Biochemist: Which surface does this minibinder cover on its target, a DUF3846 domain-containing protein from Fictibacillus?

The target sequence: MSELHVVMVMPEKKRPYITDIPNSTREFEQLVGGPVDILNFHQQYRLVCNIDEGYDLTYNKKKPSSTFFIVKYQGQFESLSEAEAEEVSHVLKLKLKKWK

The starting binder: SGADRANRVLEAMDETERELARRLPDEEALRVLREIVDETLGAAERARFSERELAELRFMFGSRLRRLAYRIARKRAAQ

In silico complex, binder last:
């Protein structure tokens, strides 16, 4: 089972952090706490969250209150490089300021 | 890069989805969104988007349609 290098946001952690996760739908569901949603984030990066929070973010600009992560997707899920993780972290900081 | 035009299409679809959700009941919004998704994929094919670009559009549009359908089912179950 391959792993993906992602930027993770967890409610109990103060800051987003870089980590490796298994590249499987089951693991994504366990991490986000339900059926997954995949949203535009920036360029080739996608935000993965639970589907209820994906709805609220999309329609109400509501910040997810449970775990979500940012990963690269270009026809398949791919690891972020170190430079890409830095870019994602920067964009995420800006978006977190805009979300309710 | 080649991903740039697919990303612009995805961003435009986000705005469209939000506008439909404001104007229409969820069931009607889903029907209209499906039509717009089909038209958008057809236009991308005619514009000769690469197979990678088309696969990404289909994947992301599929996610949006599933999200709205999921929401409809959740509301019905909660009644």
């Amino acid at each position: 089972m391959s792993e993906l290098h992602v930027v993770m946001v967890m409610p109990e952690k103060k800051r987003p952090y870089i980590t490796d996760i298994p590249n499987s739908t089951r693991e994504f569901e366990q991490l986000v706490g339900g059926p997954v949603d995949i949203l535009n984030f920036h360029q080739q990066y996608r935000l993965v969250c639970n589907i209820d929070e994906g709805y609220d973010l999309t329609y109400n600009k509501k910040k997810p209150s449970s775990t979500f992560f940012i990963v690269k997707y270009q026809g398949q899920f791919e690891s972020l490089s170190e430079a890409e993780a830095e870019e994602v972290s920067h964009v995420l900081k800006l978006k977190l300021k805009k979300w309710k | 890069s080649g991903a740039d035009r697919a990303n612009r299409v995805l961003e435009a679809m986000d705005e469209t989805e939000r506008e439909l959700a404001r104007r229409l009941p969820d069931e009607e919004a889903l029907r209209v969104l499906r039509e717009i998704v089909d038209e958008t994929l057809g236009a991308a094919e005619r514009a000769r988007f690469s197979e990678r670009e088309l696969a990404e559009l289909r994947f992301m549009f599929g996610s949006r349609l599933r999200r709205l359908a999921y929401r409809i089912a959740r509301k019905r179950a909660a009644q």

Structural biologist: The binder's first and third helices cover the target's strand residues Asp37 to Asn40 and Arg46, a loop around Tyr73, and a helical patch from Ile51 to Tyr59. All structures and binding outcomes here come from computation, not laboratory measurement. Each step mutates the baseline, the best binder so far.

Biochemist: What does methionine 60 to glutamine do?

Structural biologist: Computed binding goes down sharply. Met60, in the third helix, rests against the target's Ile38, Leu39, Asn40 and Arg46. Glutamine yields no reliable placement of the binder, so its contacts are unknown, but a polar amide probably suits this partly greasy site poorly.

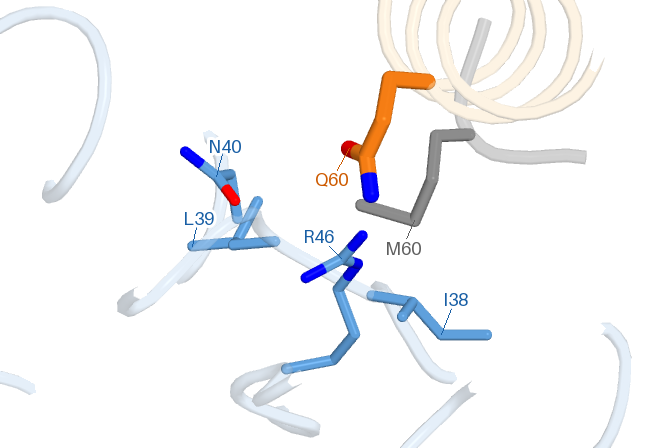
Methionine 60 to glutamine, with the old side chain gray, the new one orange, and target Ile38, Leu39, Asn40 and Arg46 blue. Each close-up shows one of several predicted models, with close polar atoms joined by dashes; the text goes by what most predictions agree on, which may be fewer bonds.

Biochemist: And glutamate 56 to aspartate, one turn earlier?

Structural biologist: That is predicted to improve binding, and it becomes the baseline. Both acids touch target Tyr73, but the shorter one trades a salt bridge with target Arg46 for a hydrogen bond to the target's Gly75 backbone. A compact side chain may fit this loop better.

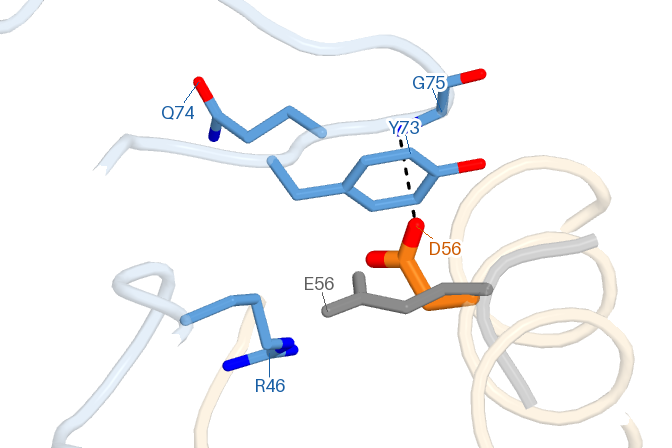
Glutamate 56 to aspartate, beside target Arg46, Tyr73 and Gly75.

Biochemist: What about threonine 16 to isoleucine with glutamate 35 to arginine?

Structural biologist: The score is essentially unchanged, so neither is kept. These positions, in the first and second helices, have no lasting contact with the target before or after.

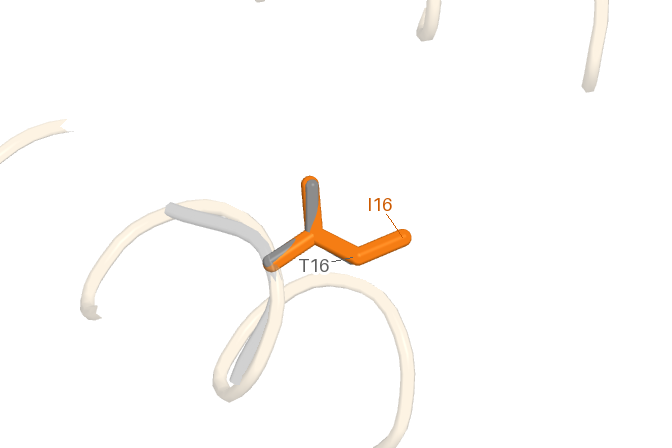
Threonine 16 to isoleucine, with no target residue near enough to draw.

Biochemist: How does aspartate 56 to histidine fare?

Structural biologist: It is inferior by the score. Histidine hydrogen-bonds to target Arg46 and leans on the target's Tyr73 and Gln74, but the Gly75 bond disappears, and binder Arg52 stops resting against Gln74. The ring may crowd the loop.

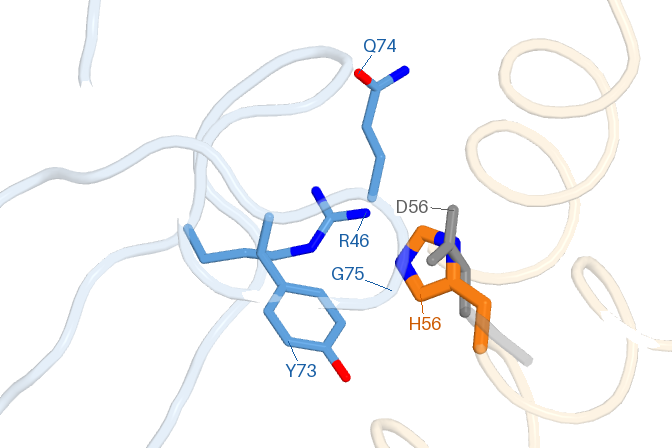
Aspartate 56 to histidine, near target Arg46, Tyr73, Gln74 and Gly75.

Biochemist: And glutamate 11 to aspartate, in the first helix?

Structural biologist: Computed binding holds about level, and the baseline stays. Glutamate only grazes target Asn40, while aspartate hydrogen-bonds to it. An added bond need not pay, perhaps because both partners give up bonds to water.

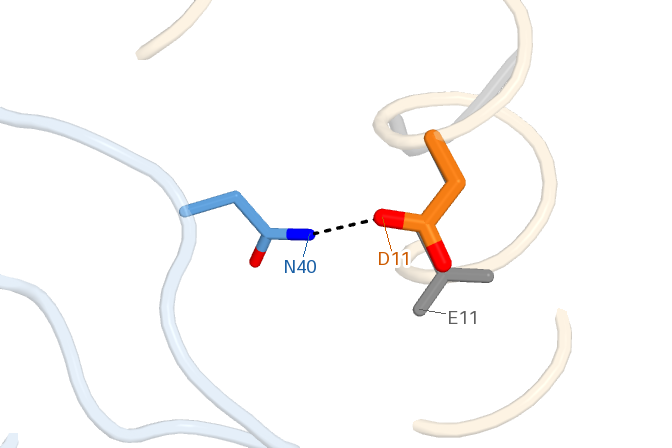
Glutamate 11 to aspartate, next to target Asn40.

Biochemist: What happens with arginine 52 to glycine, in the third helix?

Structural biologist: It scores about the same and is not carried forward. Arginine lies against target Gln74 and hydrogen-bonds to its backbone. Glycine makes no persistent contact, which suggests those interactions are dispensable.

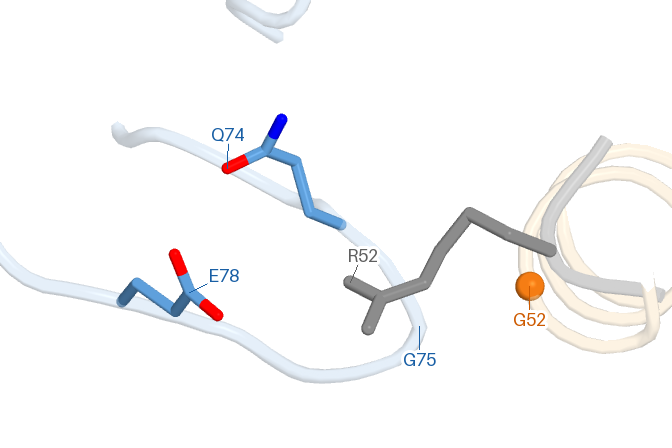
Arginine 52 to glycine, with target Gln74, Gly75 and Glu78.

Biochemist: And arginine 52 to leucine?

Structural biologist: This mutation is predicted to impair binding severely, leaving no trustworthy bound arrangement. Losing arginine's hold on target Gln74 can hardly be the reason, since glycine loses it too. The contacts leave this result unexplained.

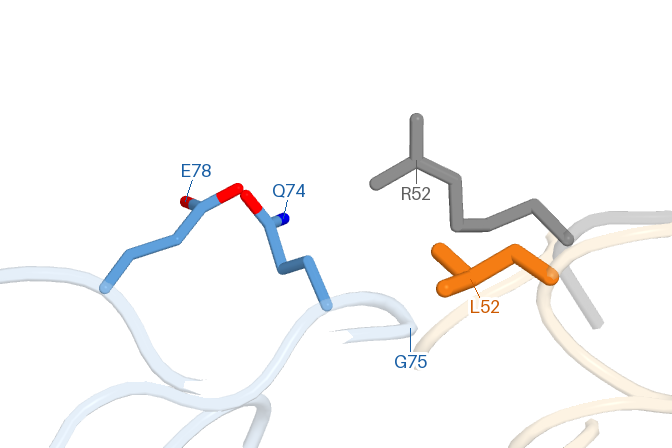
Arginine 52 to leucine, with target Gln74, Gly75 and Glu78.

Biochemist: What of the step pairing glutamate 17 to glutamine with arginine 74 to glutamate?

Structural biologist: Computed binding goes down. In the first helix, Glu17 presses on target Tyr59 and hydrogen-bonds to it, whereas glutamine hardly reaches it. In the third, Arg74's salt bridge with target Asp52 gives way to two neighboring negative charges. Either change could be responsible.

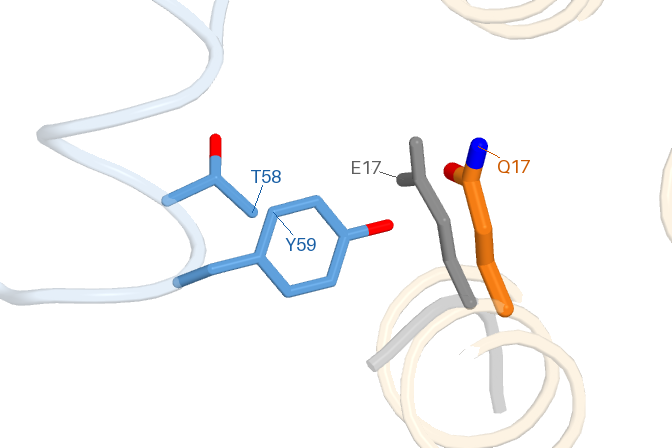
Glutamate 17 to glutamine, beside target Thr58 and Tyr59.

Biochemist: How about phenylalanine 59 to histidine in the binder's third helix?

Structural biologist: The variant is inferior by the score. Phenylalanine nestles among the target's Ile38, Tyr73 and Phe77, and the smaller, more polar histidine misses Phe77, probably covering this hydrophobic patch less well. Binder Ser63 also loses its bond to the Ile38 backbone, although binder Arg64 now meets target Leu39.

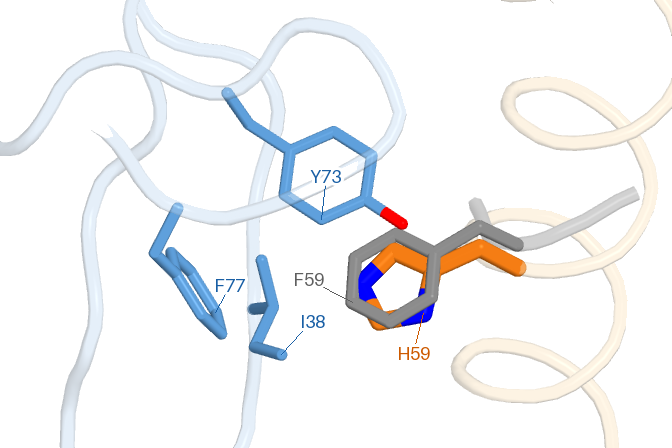
Phenylalanine 59 to histidine, among target Ile38, Tyr73 and Phe77.

Biochemist: And alanine 21 to valine together with methionine 60 to glutamine?

Structural biologist: Computed binding goes down a long way. Position 21, in the first helix, shifts from target Tyr59 to Tyr55, and Gln60 merely brushes the target's Ile38 and Arg46. Binder Asp14 switches its hydrogen bond from target Asn40 to the Tyr59 backbone, and binder Asp56 releases target Gly75. Glutamine alone is already very costly, so valine's share is unclear.

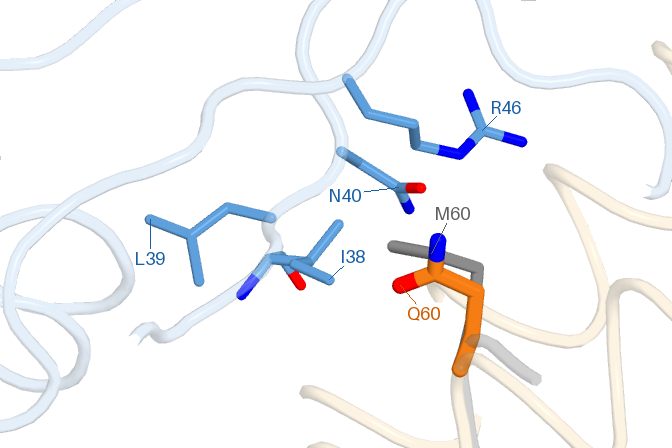
Methionine 60 to glutamine, facing target Ile38, Leu39, Asn40 and Arg46.

Biochemist: What comes of asparagine 7 to tyrosine with phenylalanine 59 to tryptophan?

Structural biologist: The pair is predicted to impair binding greatly. Tyr7, in the first helix, lies against the target's Asn40, His42 and Gln43 but lacks asparagine's bond to the Gln43 backbone. Trp59 keeps phenylalanine's partners, while binder Asp56 swaps target Gly75 for Arg46. Extra bulk may shift the fit, though neither mutation can be singled out.

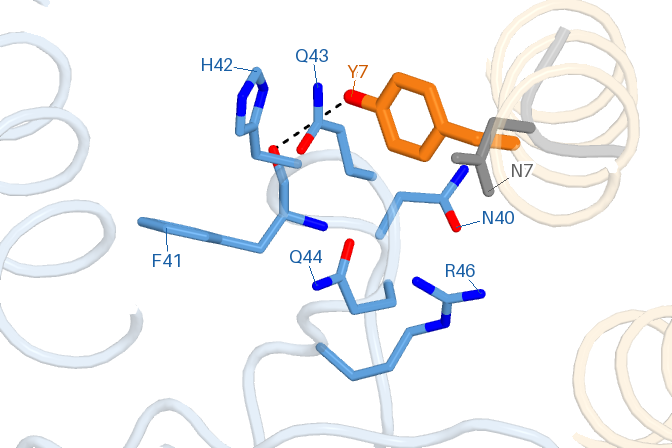
Asparagine 7 to tyrosine, near target Asn40, His42 and Gln43.

Biochemist: And aspartate 56 to threonine with arginine 74 to lysine?

Structural biologist: This step is far superior by the score, and both mutations enter the baseline. Thr56 keeps the bond to target Gly75 but leaves Tyr73, and Lys74 preserves the salt bridge with target Asp52. Binder Arg66 gains contact with target Ile51, while binder Asn7 loses its bond to target Gln43. These modest shifts do not explain so large a gain, or show which mutation supplies it.

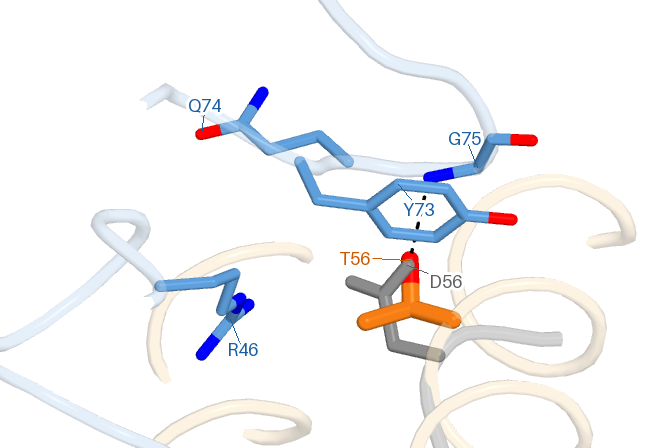
Aspartate 56 to threonine, beside target Arg46, Tyr73 and Gly75.

Biochemist: What about methionine 60 to phenylalanine plus serine 63 to alanine?

Structural biologist: Computed binding goes down steeply. Phe60 reaches target Tyr73 but loses Asn40. One turn along, alanine lacks the hydroxyl with which serine bonds to the target's Asp37 and Ile38 backbone. The cost could lie in the rigid ring, the missing bonds, or both.

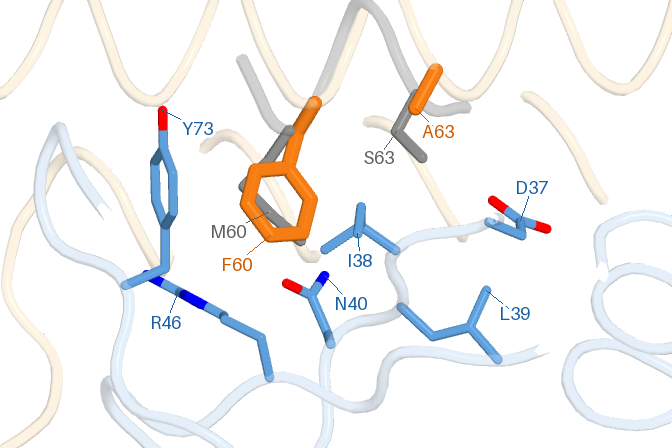
Methionine 60 to phenylalanine and serine 63 to alanine, with target Asp37 to Asn40, Arg46 and Tyr73.

Biochemist: How does asparagine 7 to aspartate turn out?

Structural biologist: It is predicted to improve binding and joins the baseline. A hydrogen bond with target Arg46 becomes a salt bridge, plausibly because aspartate adds a complementary charge without adding bulk. Asp7 keeps contact with target Gln43, adds Gln44 and hydrogen-bonds to Gln74. The backbones of binder Gly2 and Ala3 also bond to target Gln74 and Gln44, respectively.

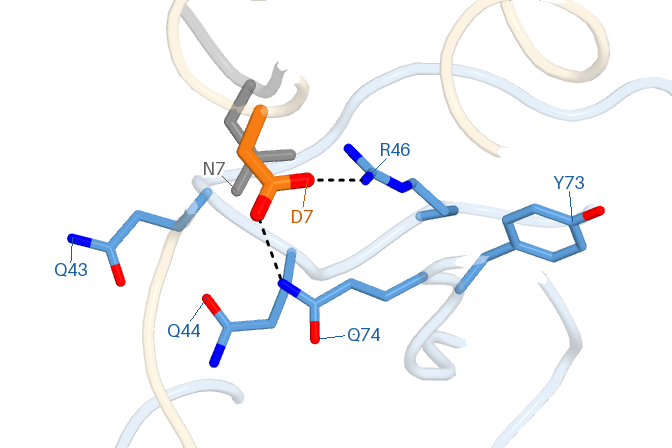
Asparagine 7 to aspartate, among target Gln43, Gln44, Arg46 and Gln74.

Biochemist: And aspartate 7 to asparagine with alanine 21 to valine?

Structural biologist: That combination is far inferior by the score. Asn7 only skims the target's Arg46 and Tyr73, the bonds from binder Gly2 and Ala3 vanish, and Val21 loses alanine's contact with target Tyr59. The drop exceeds the earlier gain from aspartate, so valine may add to the harm.

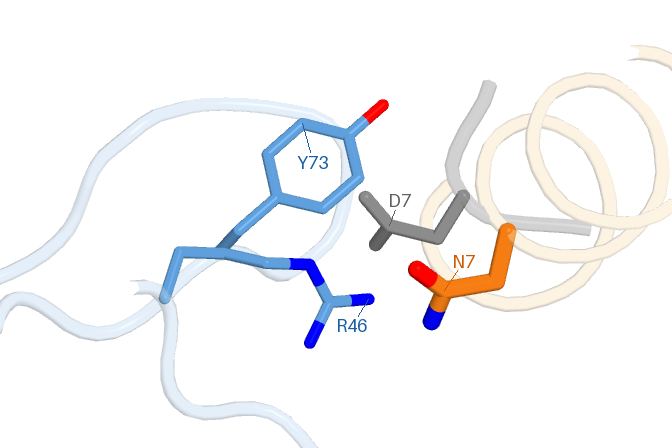
Aspartate 7 to asparagine near target Arg46 and Tyr73, with the old binder overlaid on the new pose.

Biochemist: What does phenylalanine 59 to methionine do?

Structural biologist: Computed binding goes down. Like histidine, methionine keeps the target's Ile38 and Tyr73 but misses Phe77, so being hydrophobic seems insufficient without the right shape. The backbone bonds from binder Gly2 and Ala3 are lost as well.

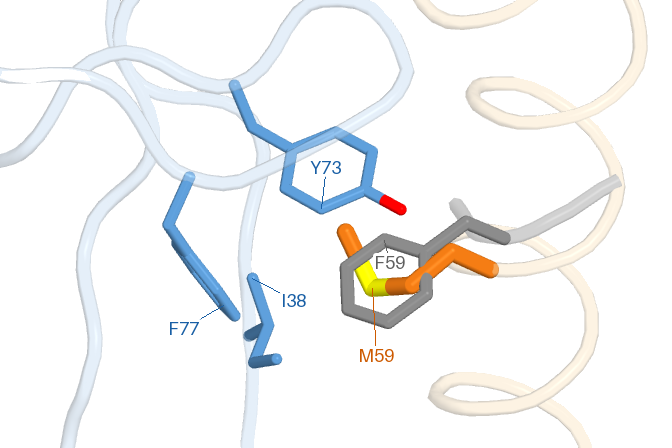
Phenylalanine 59 to methionine, among target Ile38, Tyr73 and Phe77.

Biochemist: Which design ranks best overall?

Structural biologist: The one carrying Asp7, Thr56 and Lys74. It is far superior to the start by the score, and its interface is predicted with confidence.

Its sequence: SGADRADRVLEAMDETERELARRLPDEEALRVLREIVDETLGAAERARFSERELATLRFMFGSRLRRLAYRIAKKRAAQ

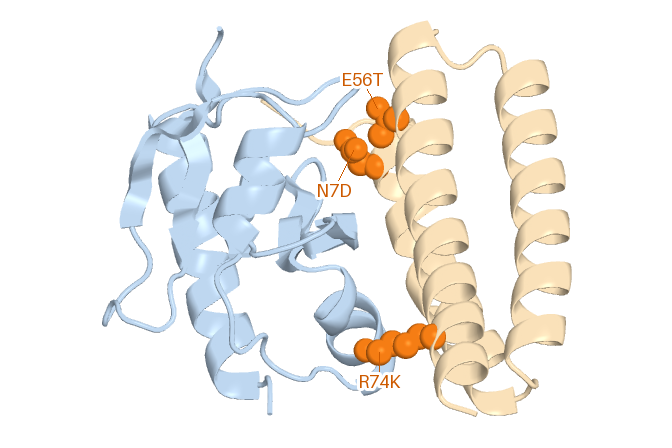
The whole final complex, with the target pale blue, the binder pale orange, and side chains that differ from the start as orange spheres.

Biochemist: So what does this target want from a binder?

Structural biologist: The predictions favor a hydrophobic center, with Phe59 spanning the target's Ile38, Tyr73 and Phe77, and flexible Met60 lying along the strand. Around it they favor aspartate at 7 facing target Arg46, a short polar side chain at 56 bonding to target Gly75, and a positive charge at 74 facing target Asp52. They also lean toward keeping Ser63 by target Asp37, and Glu17 and small Ala21 against target Tyr59, though these positions, like 74, change only in pairs.

They disfavor glutamine at binder position 60, histidine at 56, histidine or methionine at 59, and larger rings at 7 and 59 together. Positions 11, 16 and 35 tolerate the mutations tried, while 52 accepts glycine but not leucine.